Interface edits in a minibinder for an Lrp/AsnC family regulator

A phenylalanine ends the last strand of the target, an Lrp/AsnC family transcriptional regulator from Alphaproteobacteria, and marks one edge of the site covered by a 73-residue minibinder. Nothing was measured, and all structures and effects on binding are a model's predictions.

Target sequence: MALVFVQFRCTPGTTYAVADAIWDREVVSEMYSTSGDYDLIAKVYIPDDQDSGHYLSSKLFDIPDIQRTLTTMTFKAF

Starting binder: QSYGTVTVDNDPAGEGGEPTVSASASPDYEIVSVEIVEDTDDYVAVVVRFREVEDENGDETENEFRFPRPKSR

Here is the predicted structure of the unmutated complex.
């Protein structure tokens, strides 16, 4: 499993709808609302046999009302 | 174990800003370079090079990451 964190900025007024859509995709292990420049943060485990970028794109990033993303991918240094 | 992160900020709905990239590593490793090598409508591709701090001979490890862009605004 690869571990990725994604923060989402949603169109104003749509945060709960976006959060519900993200949950319904059944790919996030944890999700929280946040303050500041972003509205949501999600923790995603990605199967090792999948490309992380393709997985996120196909599972999450077609959801409407996502305006901005900040994606943090983790890796082993060795 | 030593771990690192690579972060890309996509701002497609902002001021027309370009993506920004940053990377960090545990104290046992240092980041040699972080580069955006492809920037398309579908993804941002980043190459990170790092090496072990205590290894004077400094063999570099290179990882490539592809960060998708959101499809709507």
């Amino acid at each position: 499993m690869a571990l990725v964190f994604v923060q989402f900025r949603c169109t104003p007024g749509t945060t709960y709808a976006v959060a519900d859509a993200i949950w319904d995709r059944e790919v996030v292990s944890e999700m929280y609302s946040t303050s500041g420049d972003y509205d949501l943060i999600a923790k995603v485990y990605i199967p090792d046999d999948q490309d992380s970028g393709h997985y996120l794109s196909s599972k999450l990033f077609d959801i409407p009302d996502i305006q901005r993303t900040l994606t943090t991918m983790t890796f082993k240094a060795f | 174990q030593s771990y690192g992160t690579v972060t890309v900020d996509n701002d497609p709905a902002g001021e027309g800003g370009e993506p920004t990239v940053s990377a960090s590593a545990s104290p046992d490793y240092e980041i040699v370079s972080v580069e955006i090598v492809e920037d398309t409508d579908d993804y941002v591709a980043v190459v990170v090079r790092f090496r072990e701090v205590e290894d004077e001979n400094g063999d570099e490890t290179e990882n490539e990451f592809r960060f998708p862009r959101p499809k709507s605004r």

The binder's first strand paired with that target strand, with backbone hydrogen bonds from Gly4, Val6, Val8 and Asn10 to target Phe75, Met73, Thr71 and Thr69. Its fifth strand added nonpolar contacts there and on a neighbouring helix. A script chose the binder edits, and each variant was compared with its parent, the best design up to that point.

The first variant was S2K+Y3F+T5F. Binder Ser2 had shared a backbone hydrogen bond with target Ala77 and touched Phe78, Tyr3 had grazed the target's tail, and Thr5 had rested on target Thr72. The variant was predicted to bind worse and was dropped. It could not be placed reliably, leaving the cause unclear.

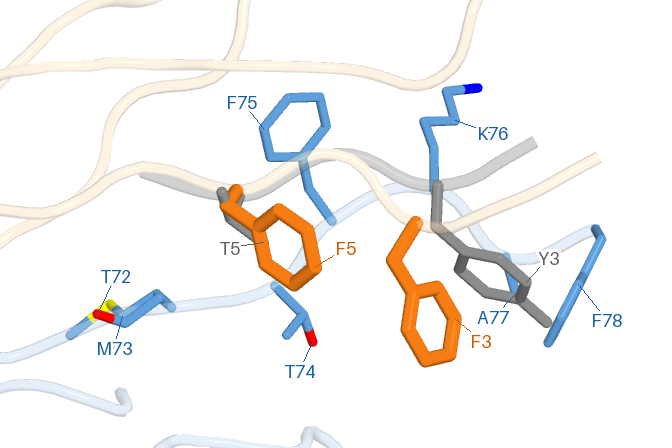
T5F and Y3F beside target Thr72 through Phe78, with old side chains gray, new ones orange and target residues blue. In every panel, a dashed line is a polar contact in that particular model; the text follows the consensus of the predictions, so the two can differ.

V8A+D9Y+N10E altered two strand-pairing residues and binder Asp9, which had formed a salt bridge with target Arg68, a hydrogen bond with Tyr38 and a contact with Leu70. Predicted binding was far worse, and the parent stayed. No dependable pose emerged; losing the charge pair or shrinking the valine may have contributed.

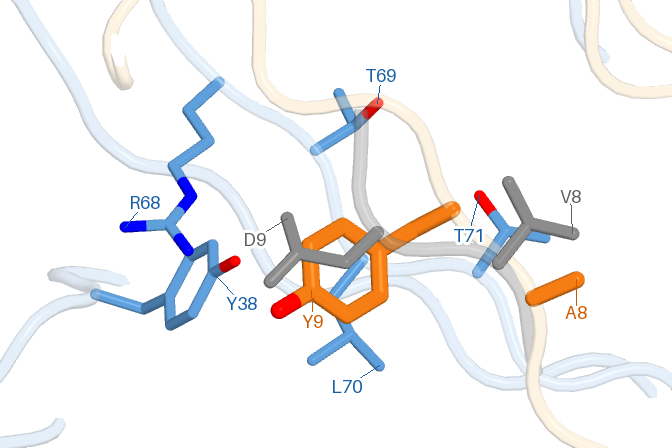
D9Y and V8A, laid onto the parent's pose, with target Tyr38 and Arg68 through Thr71.

In T7H+Y29F+F67Y, binder Thr7 had touched target Leu70 and hydrogen-bonded to Thr72, Tyr29 had met target Ala77 and Phe78, and Phe67 had covered target Thr71 and Met73. This variant was predicted to bind worse and was set aside. Its placement was too uncertain to implicate any one edit.

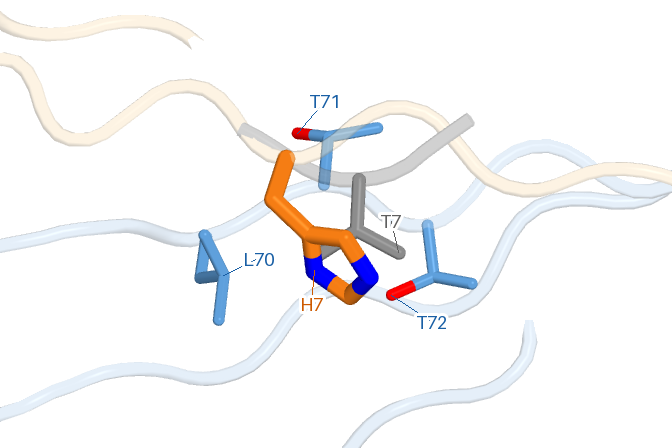
T7H beside target Leu70, Thr71 and Thr72.

Y3D+V8I+N10S replaced the binder's loosely contacting Tyr3, along with Val8 and Asn10, the backbone partners of target Thr71 and Thr69. It was predicted to bind better and became the parent. Both pairings survived, Ile8 reached target Met73, and Asp3 made no lasting contact. The pose shifted, bonding binder Asn63 to target Asp51 but unpairing binder Gly4. Isoleucine's extra carbon may have improved nonpolar packing, though its effect was not isolated.

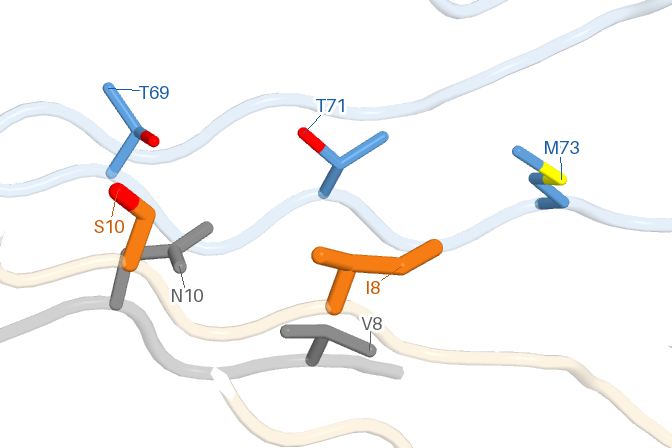
V8I and N10S with target Thr69, Thr71 and Met73.

E62Y+E64L+F65T fell on the fifth strand. Binder Glu62 had skimmed target Asp51, the Glu64 backbone had bonded to target Asp51 and His54, and Phe65 had lain against target Gly53, Phe61 and Met73. The variant was discarded, being predicted to bind far worse. It had no reliable pose, and threonine may have been too small and polar to replace the ring.

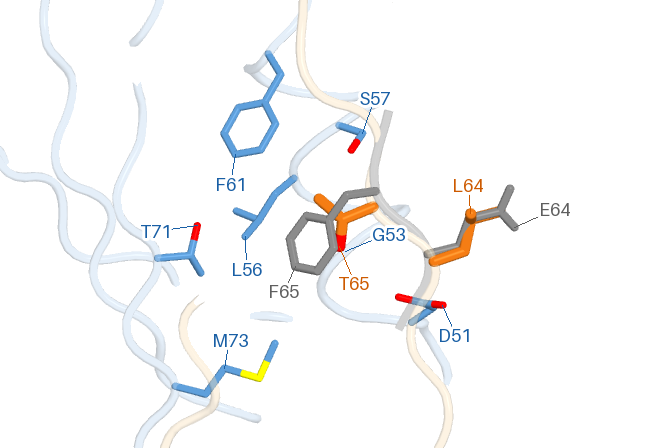
F65T and E64L, laid onto the parent's pose, near target Asp51, Gly53, Phe61 and Met73.

With D3S+D9N+S10E, the edits affected the binder's free Asp3, Asp9 against target Arg68 and Leu70, and Ser10, paired with target Thr69. Binding was predicted to be far worse, so the parent remained. The pose was unresolved. As in the earlier variant at these positions, loss of Asp9 came with glutamate at position 10, and either could have been responsible.

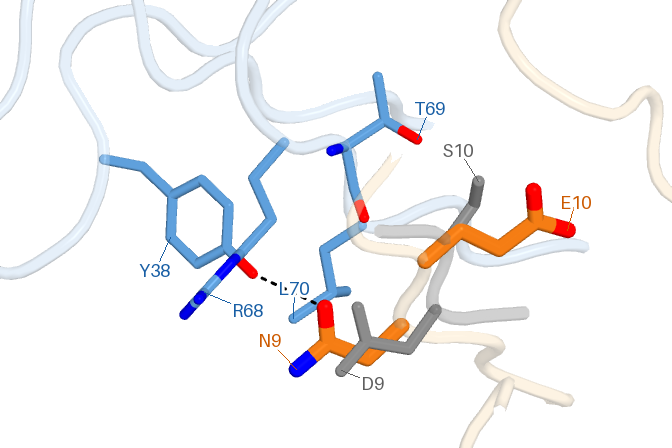
D9N and S10E beside target Tyr38, Arg68, Thr69 and Leu70.

Next came Q1S+N63F+E64N. Binder Gln1 had bonded to target Lys76, Asn63 had engaged target Asp51 and Met73, and Glu64 had bonded through its backbone. Predicted binding was about the same, and the parent was kept. Ser1 lost steady contact, Phe63 met target Ser52 and Met73, and Asn64 added a hydrogen bond to target Asp51, while binder Phe50 and Phe65 left the methionine. Gains and losses may have cancelled.

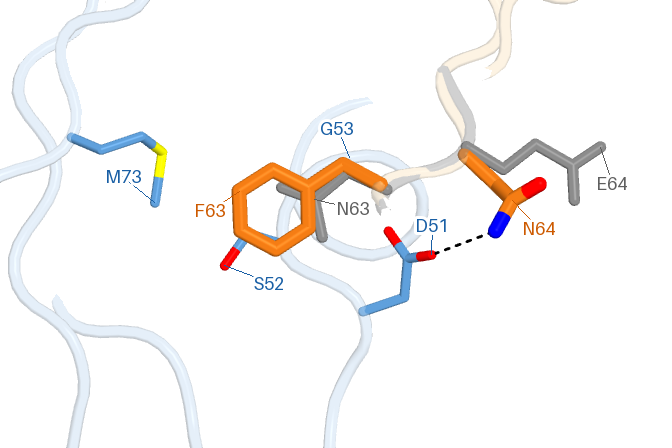
E64N and N63F with target Asp51, Ser52, Gly53 and Met73.

F50R+F65L+F67Y exchanged binder phenylalanines that had together covered target Gly53, Phe61, Met73 and Phe75. The result was predicted to bind far worse and was not kept. No trustworthy pose was found, but adding a charge and a hydroxyl while shrinking residue 65 plausibly suited this oily surface poorly.

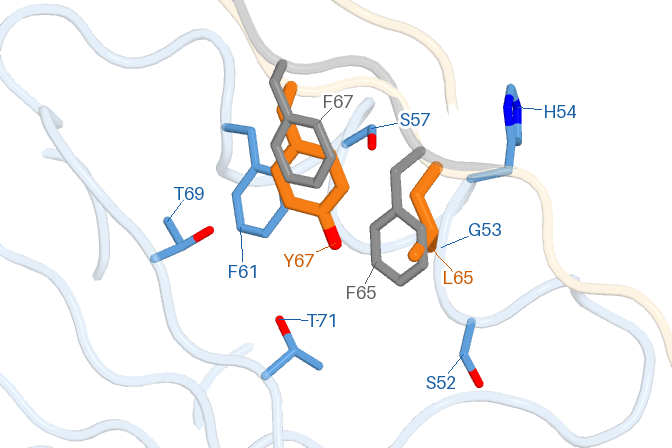
F65L and F67Y, laid onto the parent's pose, near target Gly53, Phe61, Thr69 and Thr71.

F65N changed only the ring that had contacted target Gly53, Phe61 and Met73. Predicted binding was far worse, and the parent stood. Although the complex could not be placed with confidence, this edit isolated binder Phe65: a small polar amide probably could not replace its broad nonpolar surface.

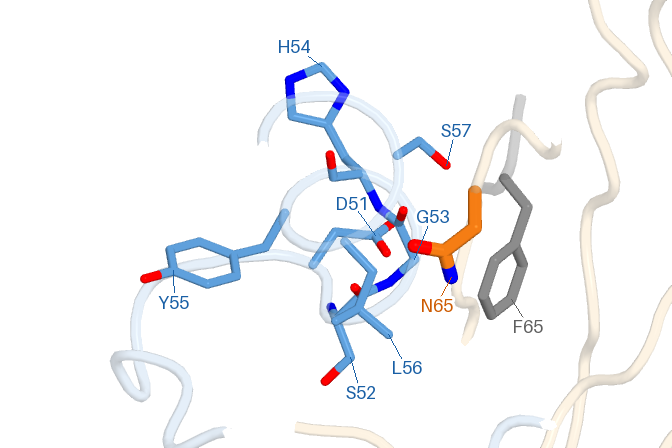
F65N, laid onto the parent's pose, beside target Asp51 through Ser57.

In V6Q+Y29R+F67Y, binder Val6 had touched target Met73 and Phe75, Tyr29 had also met Phe75, and Phe67 had leaned on target Phe61. The variant was predicted to bind far worse and was abandoned. Its pose was uncertain, but each edit added polarity opposite nonpolar side chains, where shedding water is likely to be costly.

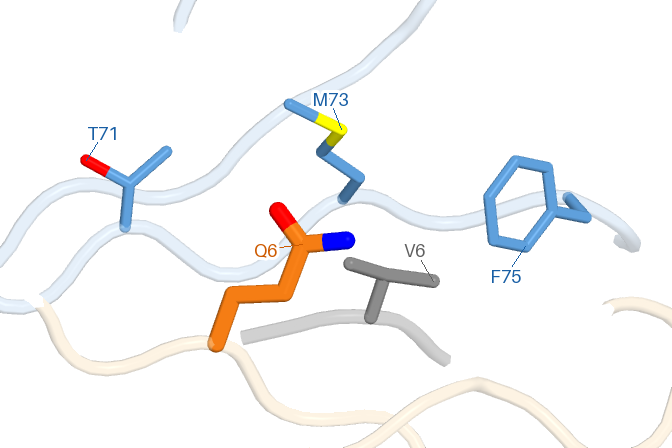
V6Q, laid onto the parent's pose, with target Thr71, Met73 and Phe75.

E62D shortened a binder glutamate that had only brushed target Asp51. It was predicted to bind worse and was not retained. The aspartate's contact stayed marginal, but binder Asn63 and Glu64 lost their hydrogen bonds to Asp51. Asn63 also left target Met73 and bonded to the backbone of target Gly53, suggesting an indirect effect through neighbours.

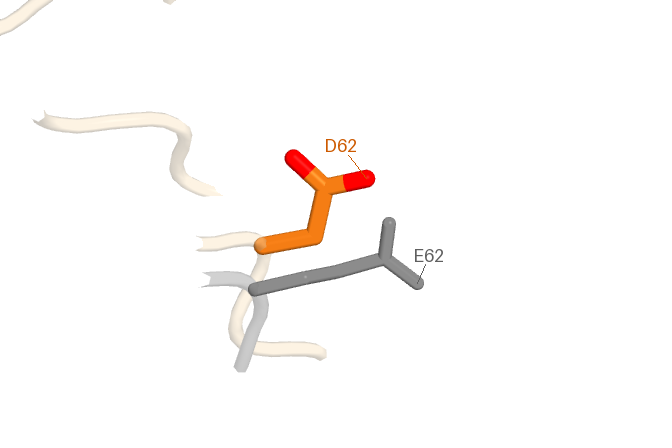
E62D, with no target residue near enough to be drawn.

T7R+I8Y+F50V replaced binder Thr7, against target Leu70, Ile8, against target Met73, and Phe50, against target Met73 and Phe75. Predicted binding was essentially unchanged, leaving the parent in place. In a shifted pose, Arg7 bonded to target Thr72, Tyr8 kept only its backbone pairing, and Val50 touched target Phe75 and Ala77. New hydrogen bonds from binder Asp3 to the target's tail may have offset lost contact with the methionine.

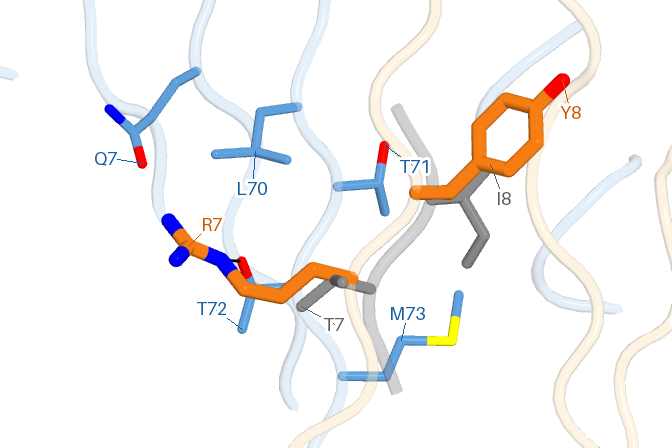
T7R and I8Y with target Gln7 and Leu70 through Met73.

F67W enlarged the binder ring resting on target Phe61. Binding was predicted to be worse, so phenylalanine stayed. Trp67 kept that contact and hydrogen-bonded to target Thr69, while binder Asn63 traded target Asp51 for the Ser52 backbone. Accommodating the larger ring may have cost more than the added bond supplied.

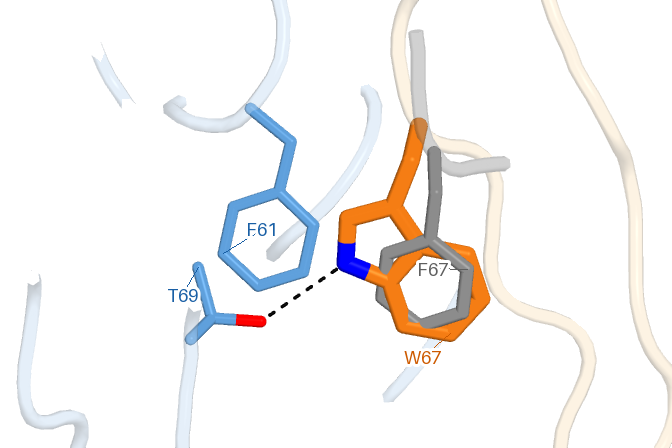
F67W beside target Phe61 and Thr69.

Q1M+E64K+F67V altered the binder residues touching, respectively, target Lys76, Asp51 with His54, and Phe61. This combination was predicted to bind far worse and was dropped. With no credible pose, loss of the ring at position 67 was only one possible explanation.

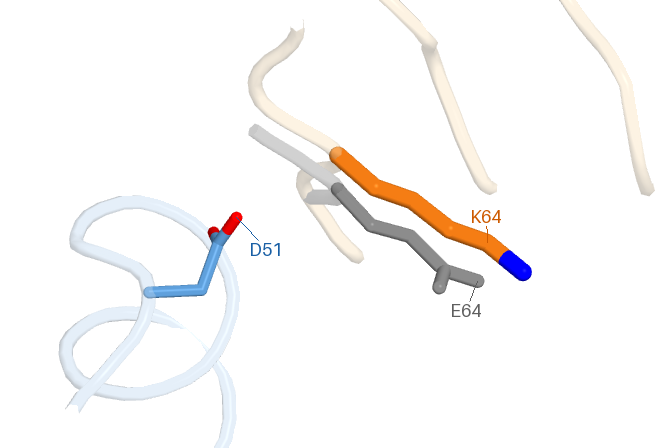
E64K near target Asp51.

In T5Y+V6I+E64R, binder Thr5 had touched target Thr72, Val6 had met target Met73 and Phe75, and the Glu64 backbone had bonded to target Asp51 and His54. The variant was predicted to bind better and was carried forward. Tyr5 stayed on Thr72, Ile6 kept its pairing and its Phe75 contact, and Arg64 kept only the His54 bond. Binder Gly4 paired with target Phe75 again. The longer strand pairing may have helped, as might removing a negative charge near Asp51.

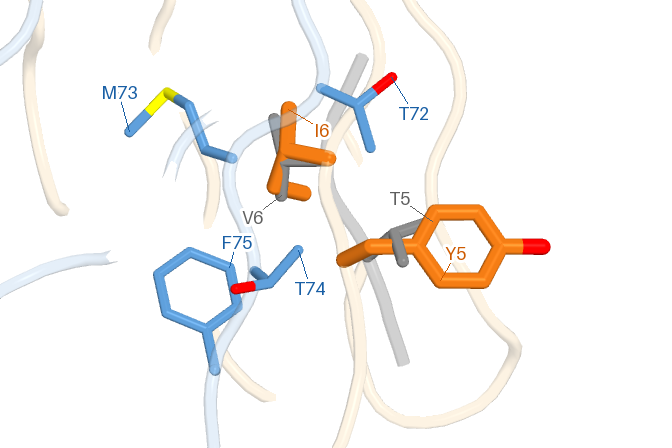
V6I and T5Y with target Thr72 through Phe75.

N63V replaced the binder asparagine that had hydrogen-bonded to target Asp51 and touched Met73. Predicted binding was better, making this the parent. Val63 kept the methionine contact, and binder Phe65 settled against target Leu56, Phe61 and Thr71, although binder Arg64 and Pro68 lost contacts. A nonpolar, strand-favoring valine may have helped seat the nearby ring.

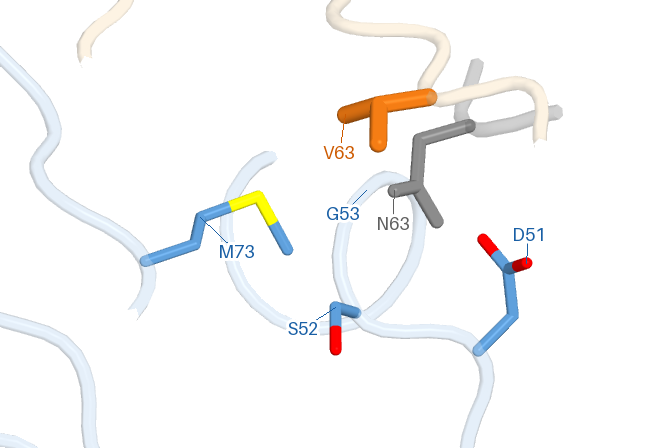
N63V with target Asp51, Ser52, Gly53 and Met73.

I6V+P12L+E54D followed. In this parent, binder Ile6 had touched target Met73 and Phe75, Pro12 had grazed target Gln67, and Glu54 had made no persistent contact. The variant was predicted to bind far worse and was rejected. Val6 lost side-chain contact with Met73, and Leu12 gained a backbone bond to Gln67. Among other rearrangements, binder Phe65 left target Leu56 and Phe61, which may have outweighed the gains.

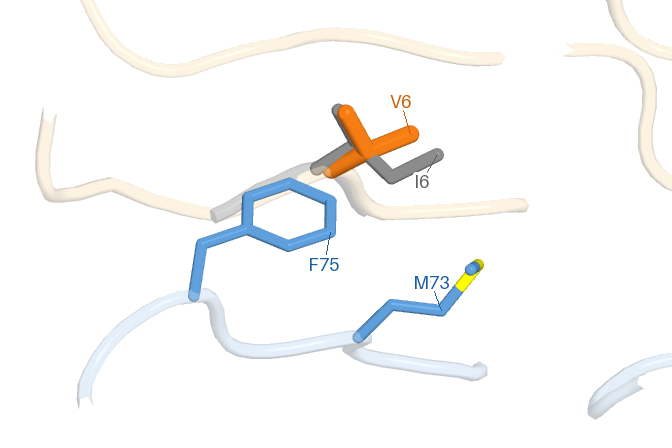
I6V beside target Met73 and Phe75.

I6V+P12L+G58D repeated the edits opposite target Met73, Phe75 and Gln67, now with one at binder Gly58, a loop residue lacking stable target contact. It was predicted to bind better and was adopted. Val6 kept its pairing and its Phe75 contact, while binder Tyr5 left target Thr72. Leu12, which has the backbone NH that proline lacks, both bonded to and lay against Gln67. Neither binder Asp58 here nor Asp54 previously held a target contact, so direct contacts did not explain the opposite outcomes.

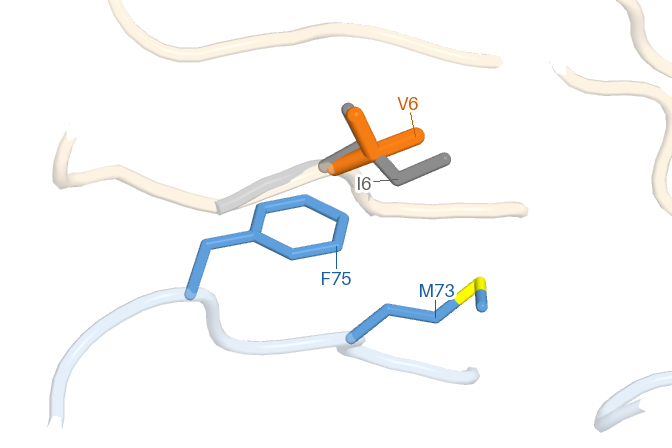
I6V with target Met73 and Phe75.

That variant was the best overall and was predicted to bind far better than the starting design, with a confidently modelled interface. It carried Y3D+T5Y+V8I+N10S+P12L+G58D+N63V+E64R, position 6 having returned to valine.

Final binder: QSDGYVTIDSDLAGEGGEPTVSASASPDYEIVSVEIVEDTDDYVAVVVRFREVEDENDDETEVRFRFPRPKSR

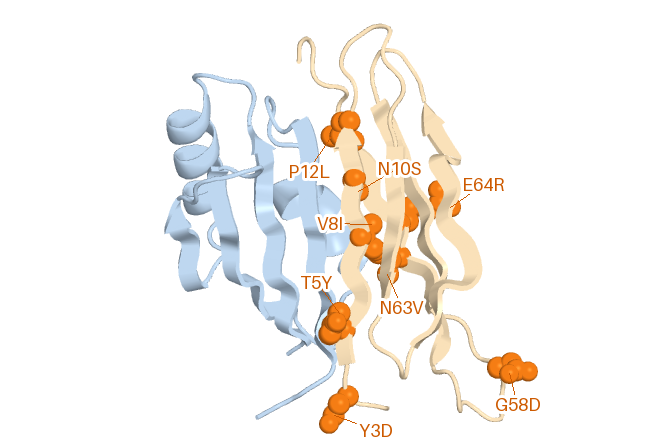
The final complex, with the target pale blue, the binder pale orange and side chains that differ from the start as orange spheres.

Overall, the predictions favored a binder strand whose positions 4, 6, 8, 10 and 12 paired with target Phe75, Met73, Thr71, Thr69 and Gln67. The preferred designs had valine or isoleucine at 6, isoleucine at 8 and serine at 10, with aspartates at 9 and 11 facing target Arg68. Beside the strand, they favored a nonpolar cover: valine at 63 against target Met73, phenylalanines at 65 and 67 against target Phe61, and aromatic or aliphatic side chains at 29 and 50 over target Phe75.

Single edits argued against a small polar residue at binder position 65, tryptophan at 67 and aspartate at 62. Combined edits argued, less directly, against tyrosine or valine at 67, glutamine or arginine facing target Phe75, and replacing Asp9 while placing glutamate at 10. An added hydrogen bond alone did not ensure better predicted binding.